Interviewer: The target is a STAS domain-containing protein from Streptomyces: MNIITTLDGPTARISPRGEIDFDALPPLRAAADALPPQVTDVQWDLSHTPFMDIAGLHLLFGPGSGPRHRTTVTGLRDQPLWLLLTAADVNPAVFDLARLLPDVPPARFRPAAA

The starting antibody Fv is: VH: QVQLQESGPGLVKPSETLSLTCTVSGFSVSIRLWHWVRQAPGKGLEWLGVIASGGLTLYNTPFTSRLTISVDTSKNQFSLKLSSVTAADTAVYYCARGSYGTFAHWGQGTLVTVSS VL: EIVLTQSPDFQSVTPKEKVTITCRASQSVGNYLHWYQQKPDQSPKLLIKHASTLQSGIPSRFSGSGSGTDFTLTINSLEAEDAATYYCQQTNMHPPTFGQGTKLEIK

Computed backbone of the complex, before any changes:
Amino acid sequence: MNIITTLDGPTARISPRGEIDFDALPPLRAAADALPPQVTDVQWDLSHTPFMDIAGLHLLFGPGSGPRHRTTVTGLRDQPLWLLLTAADVNPAVFDLARLLPDVPPARFRPAAA
Amino acid sequence: QVQLQESGPGLVKPSETLSLTCTVSGFSVSIRLWHWVRQAPGKGLEWLGVIASGGLTLYNTPFTSRLTISVDTSKNQFSLKLSSVTAADTAVYYCARGSYGTFAHWGQGTLVTVSS
Amino acid sequence: EIVLTQSPDFQSVTPKEKVTITCRASQSVGNYLHWYQQKPDQSPKLLIKHASTLQSGIPSRFSGSGSGTDFTLTINSLEAEDAATYYCQQTNMHPPTFGQGTKLEIK
């Protein structure tokens, strides 16, 4: 799996290319674990991720990267967004989308129409 | 108990906009996921899209250019607009709710006919 | 998109018989496969969720099994009220899709 990491001060953007399944978790966690200690914000750029299974939920909400990072997601495609929406509907306390998606509307996100 | 009821015109002319409203009772529309599903006469079920709390929407791919789902929290309603309709859009339209995109709660359905 | 193919399309059945309906997915859906019953002029009714979990209020004569691509709905002792069309639905991938339906009629 190709993974591109870019740093901008306290923010790291991790951009995987391909599907997120359980085989993808070790290299993705390794990329997050390798970040310098001054990084406090991790942004997952999923614009090249057409699919993720429940491994994506483990990556984004699991204990794997520790509590010192604020995690956000950008570039959600339709299927990963479907997974996140349905997970949050079942357990919004565990799958807190407001924290995960504070500032970036995906191409298919819209506010409630007036 | 959660109850859902569709309302809107039963007849729409080709090229015009189909507009439906689902009135929700027994639960706040602002909290969870709310879906639209349709069924052409004698055919199977087709998922159209969903709206979540905060107004986030996700549509079935063929409908992304024509479909708008919206919510009115003051009336506890969510709505569907489908533009540029043809006879192929003739169907019973259902609003629905449930977990994991399963639908434990359905409206009664409303037939919309697209005809000159 | 994931295509769900049901078998049979139609079946004429005798009360108290065991009925089996199958659903095959064009690719794996894990256990995110659900079953609905629809009677004429009524909304669909959820029977089984996540392949095998019986929805609250559904009679125990209904059961579901399978995972991945091959799934089965079973009615162990058919009642006259079970005459309906049955649909499978997958929710593993966007868009969620339904099978074409299986119509059961009573002999």
């Amino acid at each position: 799996m190709n993974i591109i990491t870019t740093l901008d001060g306290p923010t790291a953007r991790i951009s995987p290319r391909g599907e997120i399944d359980f085989d993808a978790l070790p290299p993705l966690r390794a990329a997050a674990d390798a970040l310098p200690p001054q990084v406090t914000d991790v942004q997952w750029d999923l614009s090249h991720t057409p699919f993720m299974d429940i491994a994506g939920l483990h990556l984004l909400f699991g204990p794997g990267s520790g509590p010192r990072h604020r995690t956000t997601v950008t570039g959600l495609r339709d299927q990963p967004l479907w997974l996140l929406l349905t997970a949050a509907d079942v357990n919004p306390a565990v799958f807190d989308l407001a924290r995960l998606l504070p500032d970036v509307p995906p191409a298919r996100f819209r506010p409630a129409a007036a | 108990q959660v109850q859902l009821q569709e309302s809107g015109p039963g007849l729409v002319k080709p090229s015009e906009t189909l507009s439906l409203t689902c009135t929700v009772s027994g639960f706040s529309v602002s909290i969870r996921l709310w879906h639209w599903v349709r069924q052409a006469p004698g055919k199977g079920l087709e998922w159209l899209g969903v709206i979540a709390s905060g107004g986030l929407t996700l549509y079935n791919t063929p409908f992304t250019s024509r479909l708008t789902i919206s919510v009115d929290t003051s009336k506890n309603q969510f709505s569907l607009k489908l533009s540029s309709v043809t006879a192929a859009d003739t169907a019973v339209y259902y609003c629905a709710r449930g977990s994991y995109g399963t639908f434990a709660h359905w409206g009664q359905g409303t037939l919309v006919t697209v005809s000159s | 998109e994931i295509v769900l193919t049901q078998s049979p399309d139609f079946q004429s059945v005798t009360p108290k018989e065991k009925v089996t309906i199958t659903c095959r997915a064009s690719q794996s859906v894990g256990n995110y496969l659900h079953w609905y019953q629809q009677k004429p002029d009524q909304s669909p009714k959820l029977l089984i969720k996540h392949a095998s979990t019986l929805q609250s209020g559904i009679p125990s004569r209904f059961s579901g099994s399978g995972s991945g691509t091959d799934f089965t709905l079973t009615i162990n002792s058919l009642e006259a009220e079970d005459a309906a069309t049955y649909y499978c639905q997958q929710t593993n991938m966007h868009p969620p899709t339904f099978g074409q339906g299986t119509k059961l009629e009573i002999k």

Designer: Every structure and every change in binding described here is a computational prediction, unconfirmed by measurement.

Interviewer: The first step is H:A52F/L:T91V, with H: and L: marking the heavy and light chains, each numbered sequentially, and target residues left unprefixed. H:Ala52 in CDR-H2 grazes Leu85, and L:Thr91 in CDR-L3 hydrogen-bonds to Trp82 through its backbone. Does the variant bind more tightly or more loosely than the start?

Designer: Far more loosely, by prediction, so the start remains the baseline. No reliable bound arrangement emerges. The phenylalanine may crowd the helix around Leu85, but its effect can't be separated from the valine's.

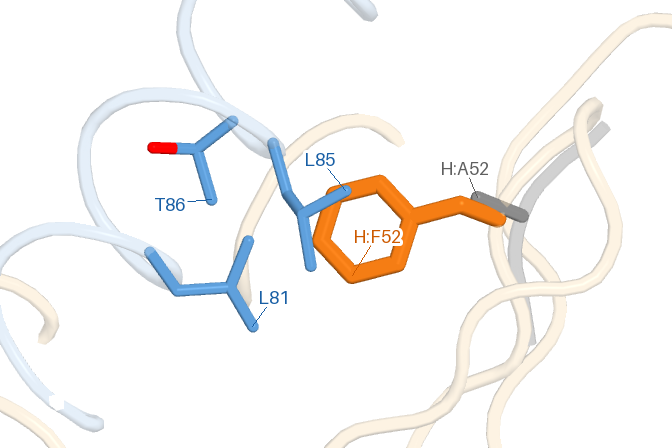
H:A52F laid onto the earlier pose near Leu81, Leu85 and Thr86, with the old side chain gray, the new one orange and target residues blue. In every panel, a dashed line is a polar contact in that particular model; the text follows the consensus of the predictions, so the two can differ.

Interviewer: H:G101Y changes a CDR-H3 glycine that lightly brushes Trp82 and Thr86. Is that enhancing, neutral or detrimental?

Designer: Strongly detrimental to predicted affinity, and it is dropped. The antibody can't be placed with confidence. Glycine has no side chain, and the space between it and the helix is probably too small for an aromatic ring.

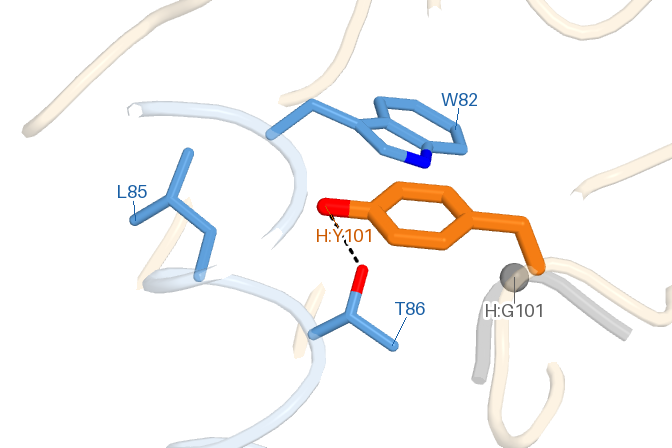
H:G101Y beside Trp82, Leu85 and Thr86.

Interviewer: H:Leu33 in CDR-H1 rests against Leu85 and Asp89, with a backbone hydrogen bond to the latter. L:Pro96 in CDR-L3 lies against Trp82. Is H:L33F/L:P96N an upgrade?

Designer: No, it's a large predicted downgrade, and the baseline stays. There is no trustworthy pose to inspect. Extra bulk near Leu85 could be responsible, as could a polar amide against the tryptophan ring.

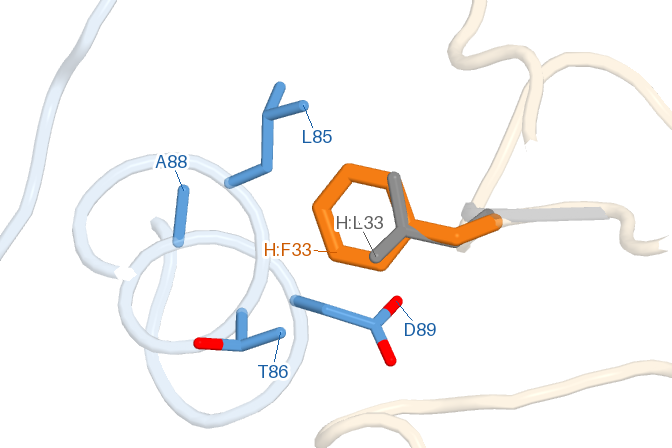
H:L33F laid onto the earlier pose, with Leu85, Thr86, Ala88 and Asp89.

Interviewer: H:Y100G removes a CDR-H3 ring that contacts Val90. What is the expected effect?

Designer: It is expected to enhance binding, and becomes the baseline. H:Gly100 gives up Val90 but hydrogen-bonds to Asp89 through its backbone. H:Arg32 in CDR-H1 trades a hydrogen bond to the Asp89 backbone for a salt bridge with its carboxylate, and L:Thr91 gains packing against Trp82. Losing the ring probably lets the loops settle around the aspartate, whose charge benefits from these polar partners.

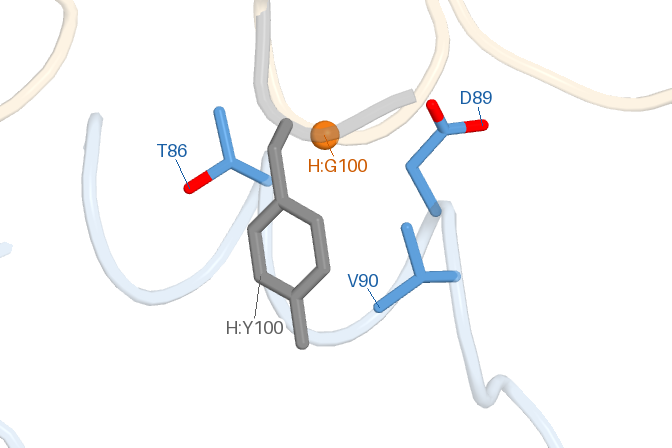
H:Y100G beside Thr86, Asp89 and Val90.

Interviewer: H:Leu56 in CDR-H2 touches Phe109, while L:Thr91 both packs against and hydrogen-bonds to Trp82. What outcome is expected for H:L56I/L:T91S?

Designer: Improved binding is predicted, and both substitutions carry forward. H:Ile56 keeps Phe109 and adds Leu81 and Leu85. L:Ser91 loses the packing but retains the backbone bond. Isoleucine's branching may suit that hydrophobic patch, though this step doesn't isolate either change.

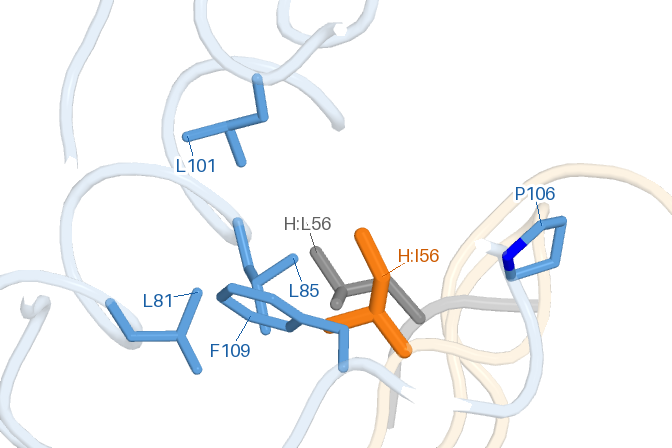
H:L56I among Leu81, Leu85, Leu101, Pro106 and Phe109.

Interviewer: H:I56M/H:G101M replaces that isoleucine on Leu81, Leu85 and Phe109, plus the glycine skimming Trp82 and Thr86. Does it make the binder less effective?

Designer: Yes, much less effective in the prediction, so neither is kept. No dependable pose results. Given the earlier tyrosine, I suspect the bulk of H:Met101, although the flexible H:Met56 may contribute.

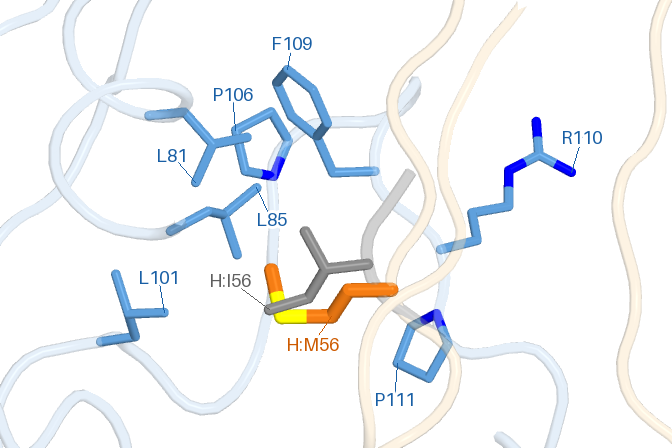
H:I56M with nearby target residues including Leu81, Leu85 and Phe109.

Interviewer: H:Leu33 now nestles against Leu85, Thr86 and Asp89. Does H:L33W bind more tightly or more loosely than the baseline?

Designer: It is predicted to bind far more loosely, so leucine stays. The bound arrangement is uncertain, but this time only one residue changes. An indole is probably too large for the spot that leucine occupies on the helix.

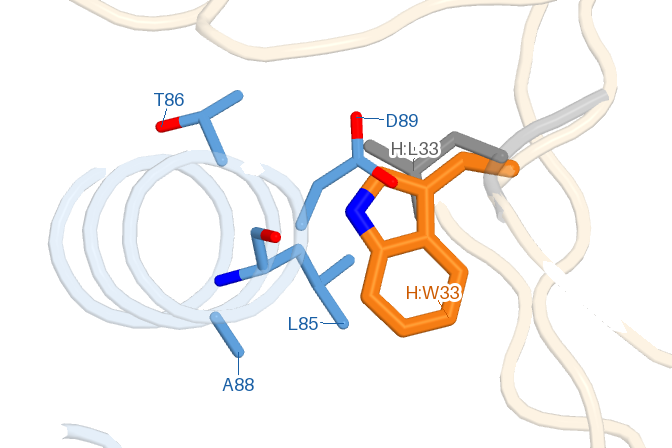
H:L33W laid onto the earlier pose, with Leu85, Thr86, Ala88 and Asp89.

Interviewer: H:G100H/L:P96V alters the glycine bonded to Asp89 and the proline against Trp82. How do you classify it?

Designer: As severely detrimental to computed binding, and it is set aside. H:His100 keeps the backbone bond and reaches Val90, and L:Val96 still meets Trp82. But the pose shifts, and packing is lost between H:Arg32 and Asp89, H:Leu33 and Thr86, and framework H:Trp47 and Trp82. The new side chains seem to fit at their neighbours' expense.

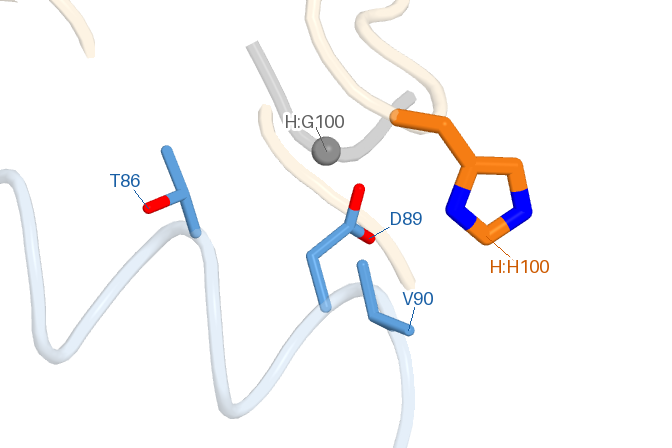
H:G100H beside Thr86, Asp89 and Val90.

Interviewer: H:Ile56 covers Leu81, Leu85 and Phe109, and L:His94 in CDR-L3 lies against Asp78, Gln79 and Trp82. Is H:I56L/L:H94F an upgrade?

Designer: No, the prediction is a sideways move, and the baseline holds. L:Phe94 touches the same residues as the histidine, while H:Leu56 retains only Leu85. A flat ring may be all that light-chain site needs, though a gain there could be masking a loss in the heavy chain.

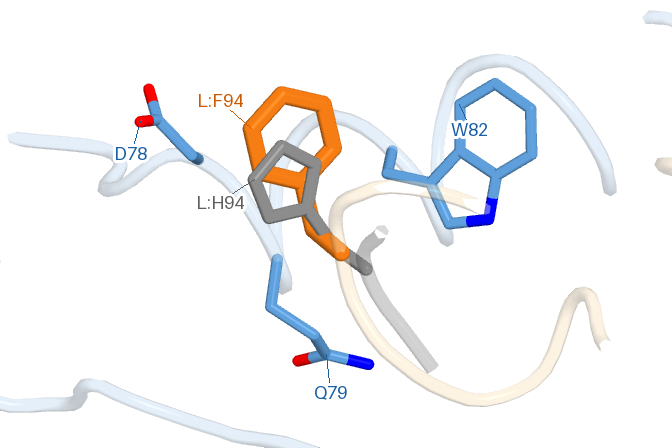
L:H94F beside Asp78, Gln79 and Trp82.

Interviewer: H:Ser53 in CDR-H2 has no lasting target contact, and H:Ser99 in CDR-H3 only just reaches Asp89. What effect is expected from H:S53R/H:S99E?

Designer: Enhanced binding is expected, and the pair joins the baseline. H:Arg53 brushes Leu97 and Ala98, H:Glu99 grazes Asp89 and Val90, and H:Leu58 in CDR-H2 loses its contact with Leu85. These contacts don't explain the gain, and neither substitution can be credited alone.

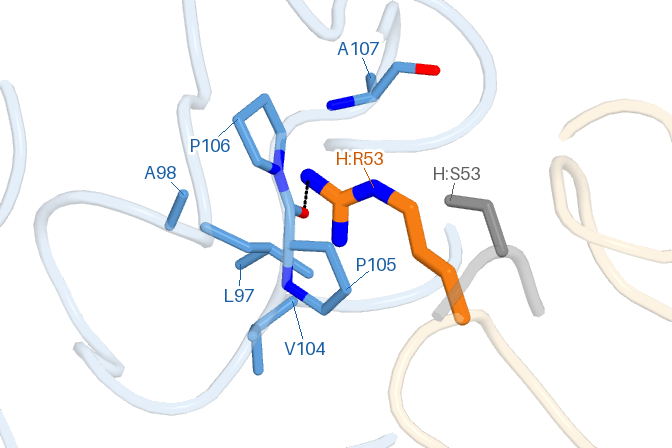
H:S53R with Leu97, Ala98 and the stretch from Val104 to Ala107.

Interviewer: H:L33V/H:G100S shortens the leucine on Leu85, Thr86 and Asp89, and adds a small side chain to the glycine bonded to Asp89. What is the expected outcome?

Designer: Greatly diminished binding is predicted, so both are discarded. H:Ser100 preserves the bond, but H:Val33 reaches only Asp89. In a shifted pose, H:Ile56 leaves Leu81 and Leu85 for Leu101, H:Leu58 regains Leu85, and H:Arg32 swaps packing against Asp89 for a bond to its backbone. Valine may be too short, though the serine could also drive the movement.

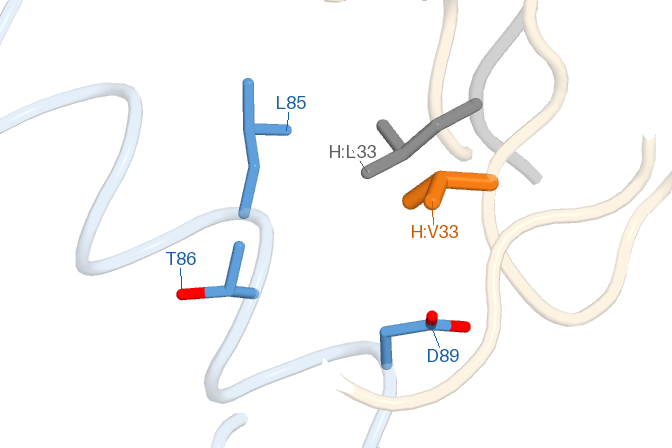
H:L33V beside Leu85, Thr86 and Asp89.

Interviewer: H:L33F/H:G101P changes that same leucine and the glycine next to Trp82 and Thr86. Is the binder less effective?

Designer: Yes, far less as modelled, and the baseline stands. The antibody repositions, with H:Phe33 on Leu85 and Leu97, and H:Pro101 on Trp82, Leu85 and Asp89. H:Thr102 gains a hydrogen bond to Asp89, and L:Tyr32 meets Thr86 and Val90. However, H:Arg32 loses its salt bridge and packing with Asp89, and H:Ile56 loses Leu85. The new contacts apparently can't repay those losses.

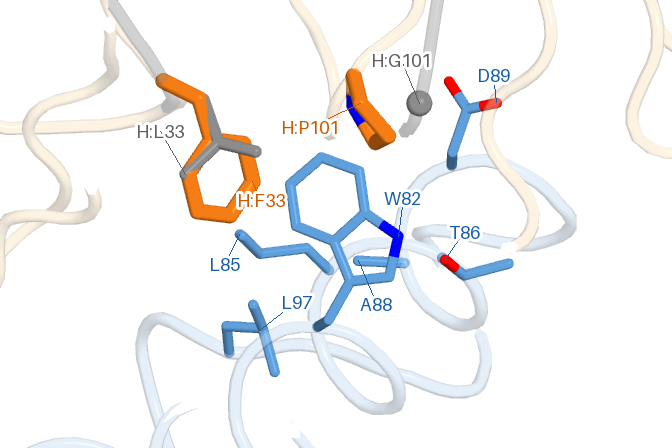
H:L33F/H:G101P, with the old binder laid onto the new pose, near Trp82, Leu85, Asp89 and Leu97.

Interviewer: L:V29A trims a CDR-L1 valine that makes no consistent contact with the target. Tighter or looser?

Designer: Neither; it is predicted to bind about as well, and valine stays. Alanine makes no stable contact either, which probably explains the indifference.

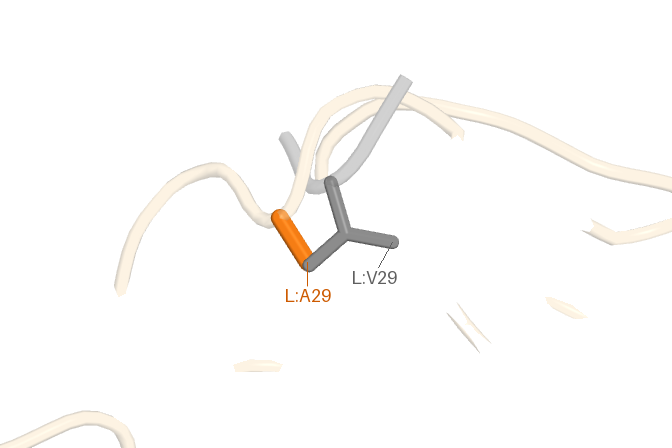
L:V29A, with no target residue near enough to draw.

Interviewer: H:His35 in CDR-H1 sits against Trp82, and H:Gly101 skims Trp82 and Thr86. Is H:H35L/H:G101S enhancing, neutral or detrimental?

Designer: Neutral in the prediction, and not adopted. The pose moves, H:Leu35 has no persistent contact, and H:Ser101 packs against Thr86. A small side chain therefore seems tolerable in place of this glycine, and the histidine may be dispensable, unless the two effects cancel.

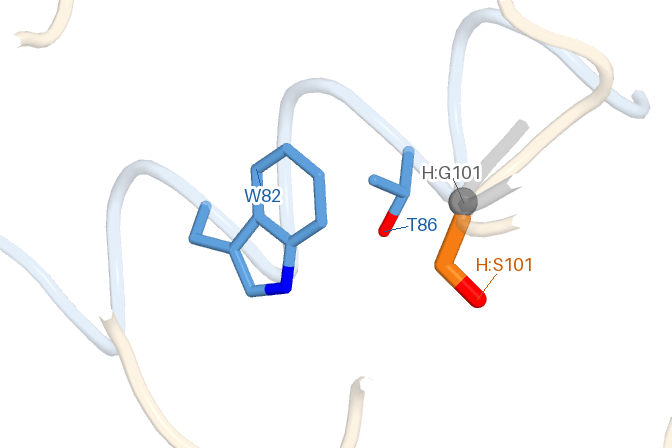
H:G101S beside Trp82 and Thr86.

Interviewer: H:Gly54 in CDR-H2 has no regular partner on the target. Is H:G54N an upgrade?

Designer: No, computed binding is about level, so the baseline is unchanged. The asparagine finds no steady partner either, so its amide seems to add nothing.

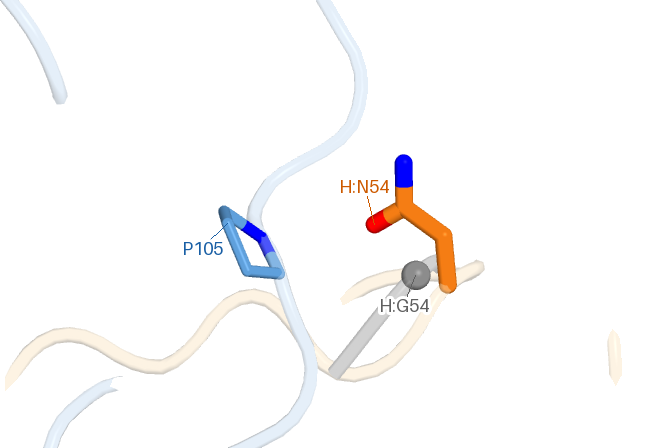
H:G54N near Pro105.

Interviewer: L:P96M replaces the proline against Trp82, with no other change. What is the expected effect?

Designer: It is expected to diminish binding sharply, and proline is retained. Methionine still touches Trp82, but the pose shifts. H:Trp47 loses Trp82, H:Leu33 loses Thr86, and H:Arg32 exchanges packing against Asp89 for a bond to its backbone. The same losses appear in the variant carrying L:Val96, suggesting that proline's compact, rigid ring helps seat the whole interface.

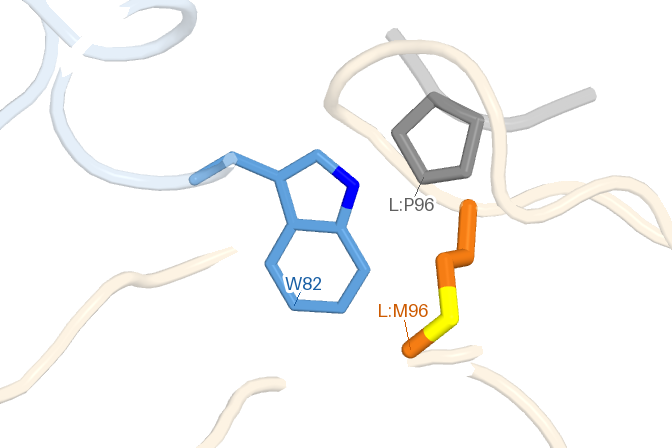
L:P96M beside Trp82.

Interviewer: H:Leu33 contacts Leu85, Thr86 and Asp89, and L:Asn92 in CDR-L3 grazes Gln79. What outcome is expected for H:L33K/L:N92Y?

Designer: Much weaker predicted binding, so neither is kept. H:Lys33 packs against Leu85 and Asp89 and forms a salt bridge with the aspartate. L:Tyr92 reaches Phe51, while H:Tyr59 and H:Thr64 pick up Arg110 and Pro111, respectively. Yet Asp89 loses its bridge and packing with H:Arg32 and its bond to H:Gly100. Lysine may simply displace better partners, though the tyrosine's share is unknown.

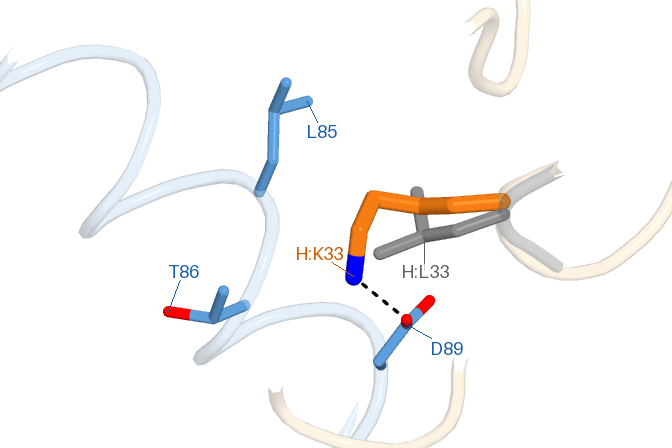
H:L33K, with the old binder laid onto the new pose, near Leu85, Thr86 and Asp89.

Interviewer: Which design ranks highest overall?

Designer: The one carrying H:S53R/H:L56I/H:S99E/H:Y100G/L:T91S. It is predicted to bind far better than the start, with a confidently modelled interface. Its sequence is: VH: QVQLQESGPGLVKPSETLSLTCTVSGFSVSIRLWHWVRQAPGKGLEWLGVIARGGITLYNTPFTSRLTISVDTSKNQFSLKLSSVTAADTAVYYCARGEGGTFAHWGQGTLVTVSS VL: EIVLTQSPDFQSVTPKEKVTITCRASQSVGNYLHWYQQKPDQSPKLLIKHASTLQSGIPSRFSGSGSGTDFTLTINSLEAEDAATYYCQQSNMHPPTFGQGTKLEIK

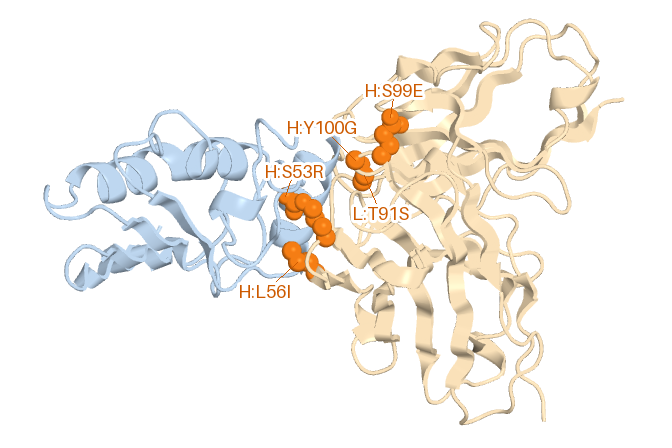
The final complex, with the target pale blue, the binder pale orange and side chains that differ from the start as orange spheres.

Interviewer: What does this target want from a binder?

Designer: The predictions favor a close fit along the helix from Asp78 to Val90, anchored at Trp82 and Asp89. Trp82 is surrounded by rings and hydrophobic side chains from H:His35, H:Trp47, H:Leu58, L:His94 and L:Pro96, with a backbone hydrogen bond from L:Ser91. The proline is worth preserving, while the histidines look more negotiable. Asp89 favors a salt bridge from H:Arg32 and a backbone bond from H:Gly100, where glycine outperforms tyrosine.

Between those anchors, the models favor medium-sized aliphatic side chains: H:Leu33 against Leu85, Thr86 and Asp89, and H:Ile56 against Leu81, Leu85 and, in the final complex, Val104. They also favor H:Arg53 with H:Glu99, for unclear reasons.

They argue against bulk in place of H:Gly101 and against replacing H:Leu33, although only tyrosine and tryptophan, respectively, are tried alone there. They also disfavor new contacts that come at the price of the existing hold on Asp89.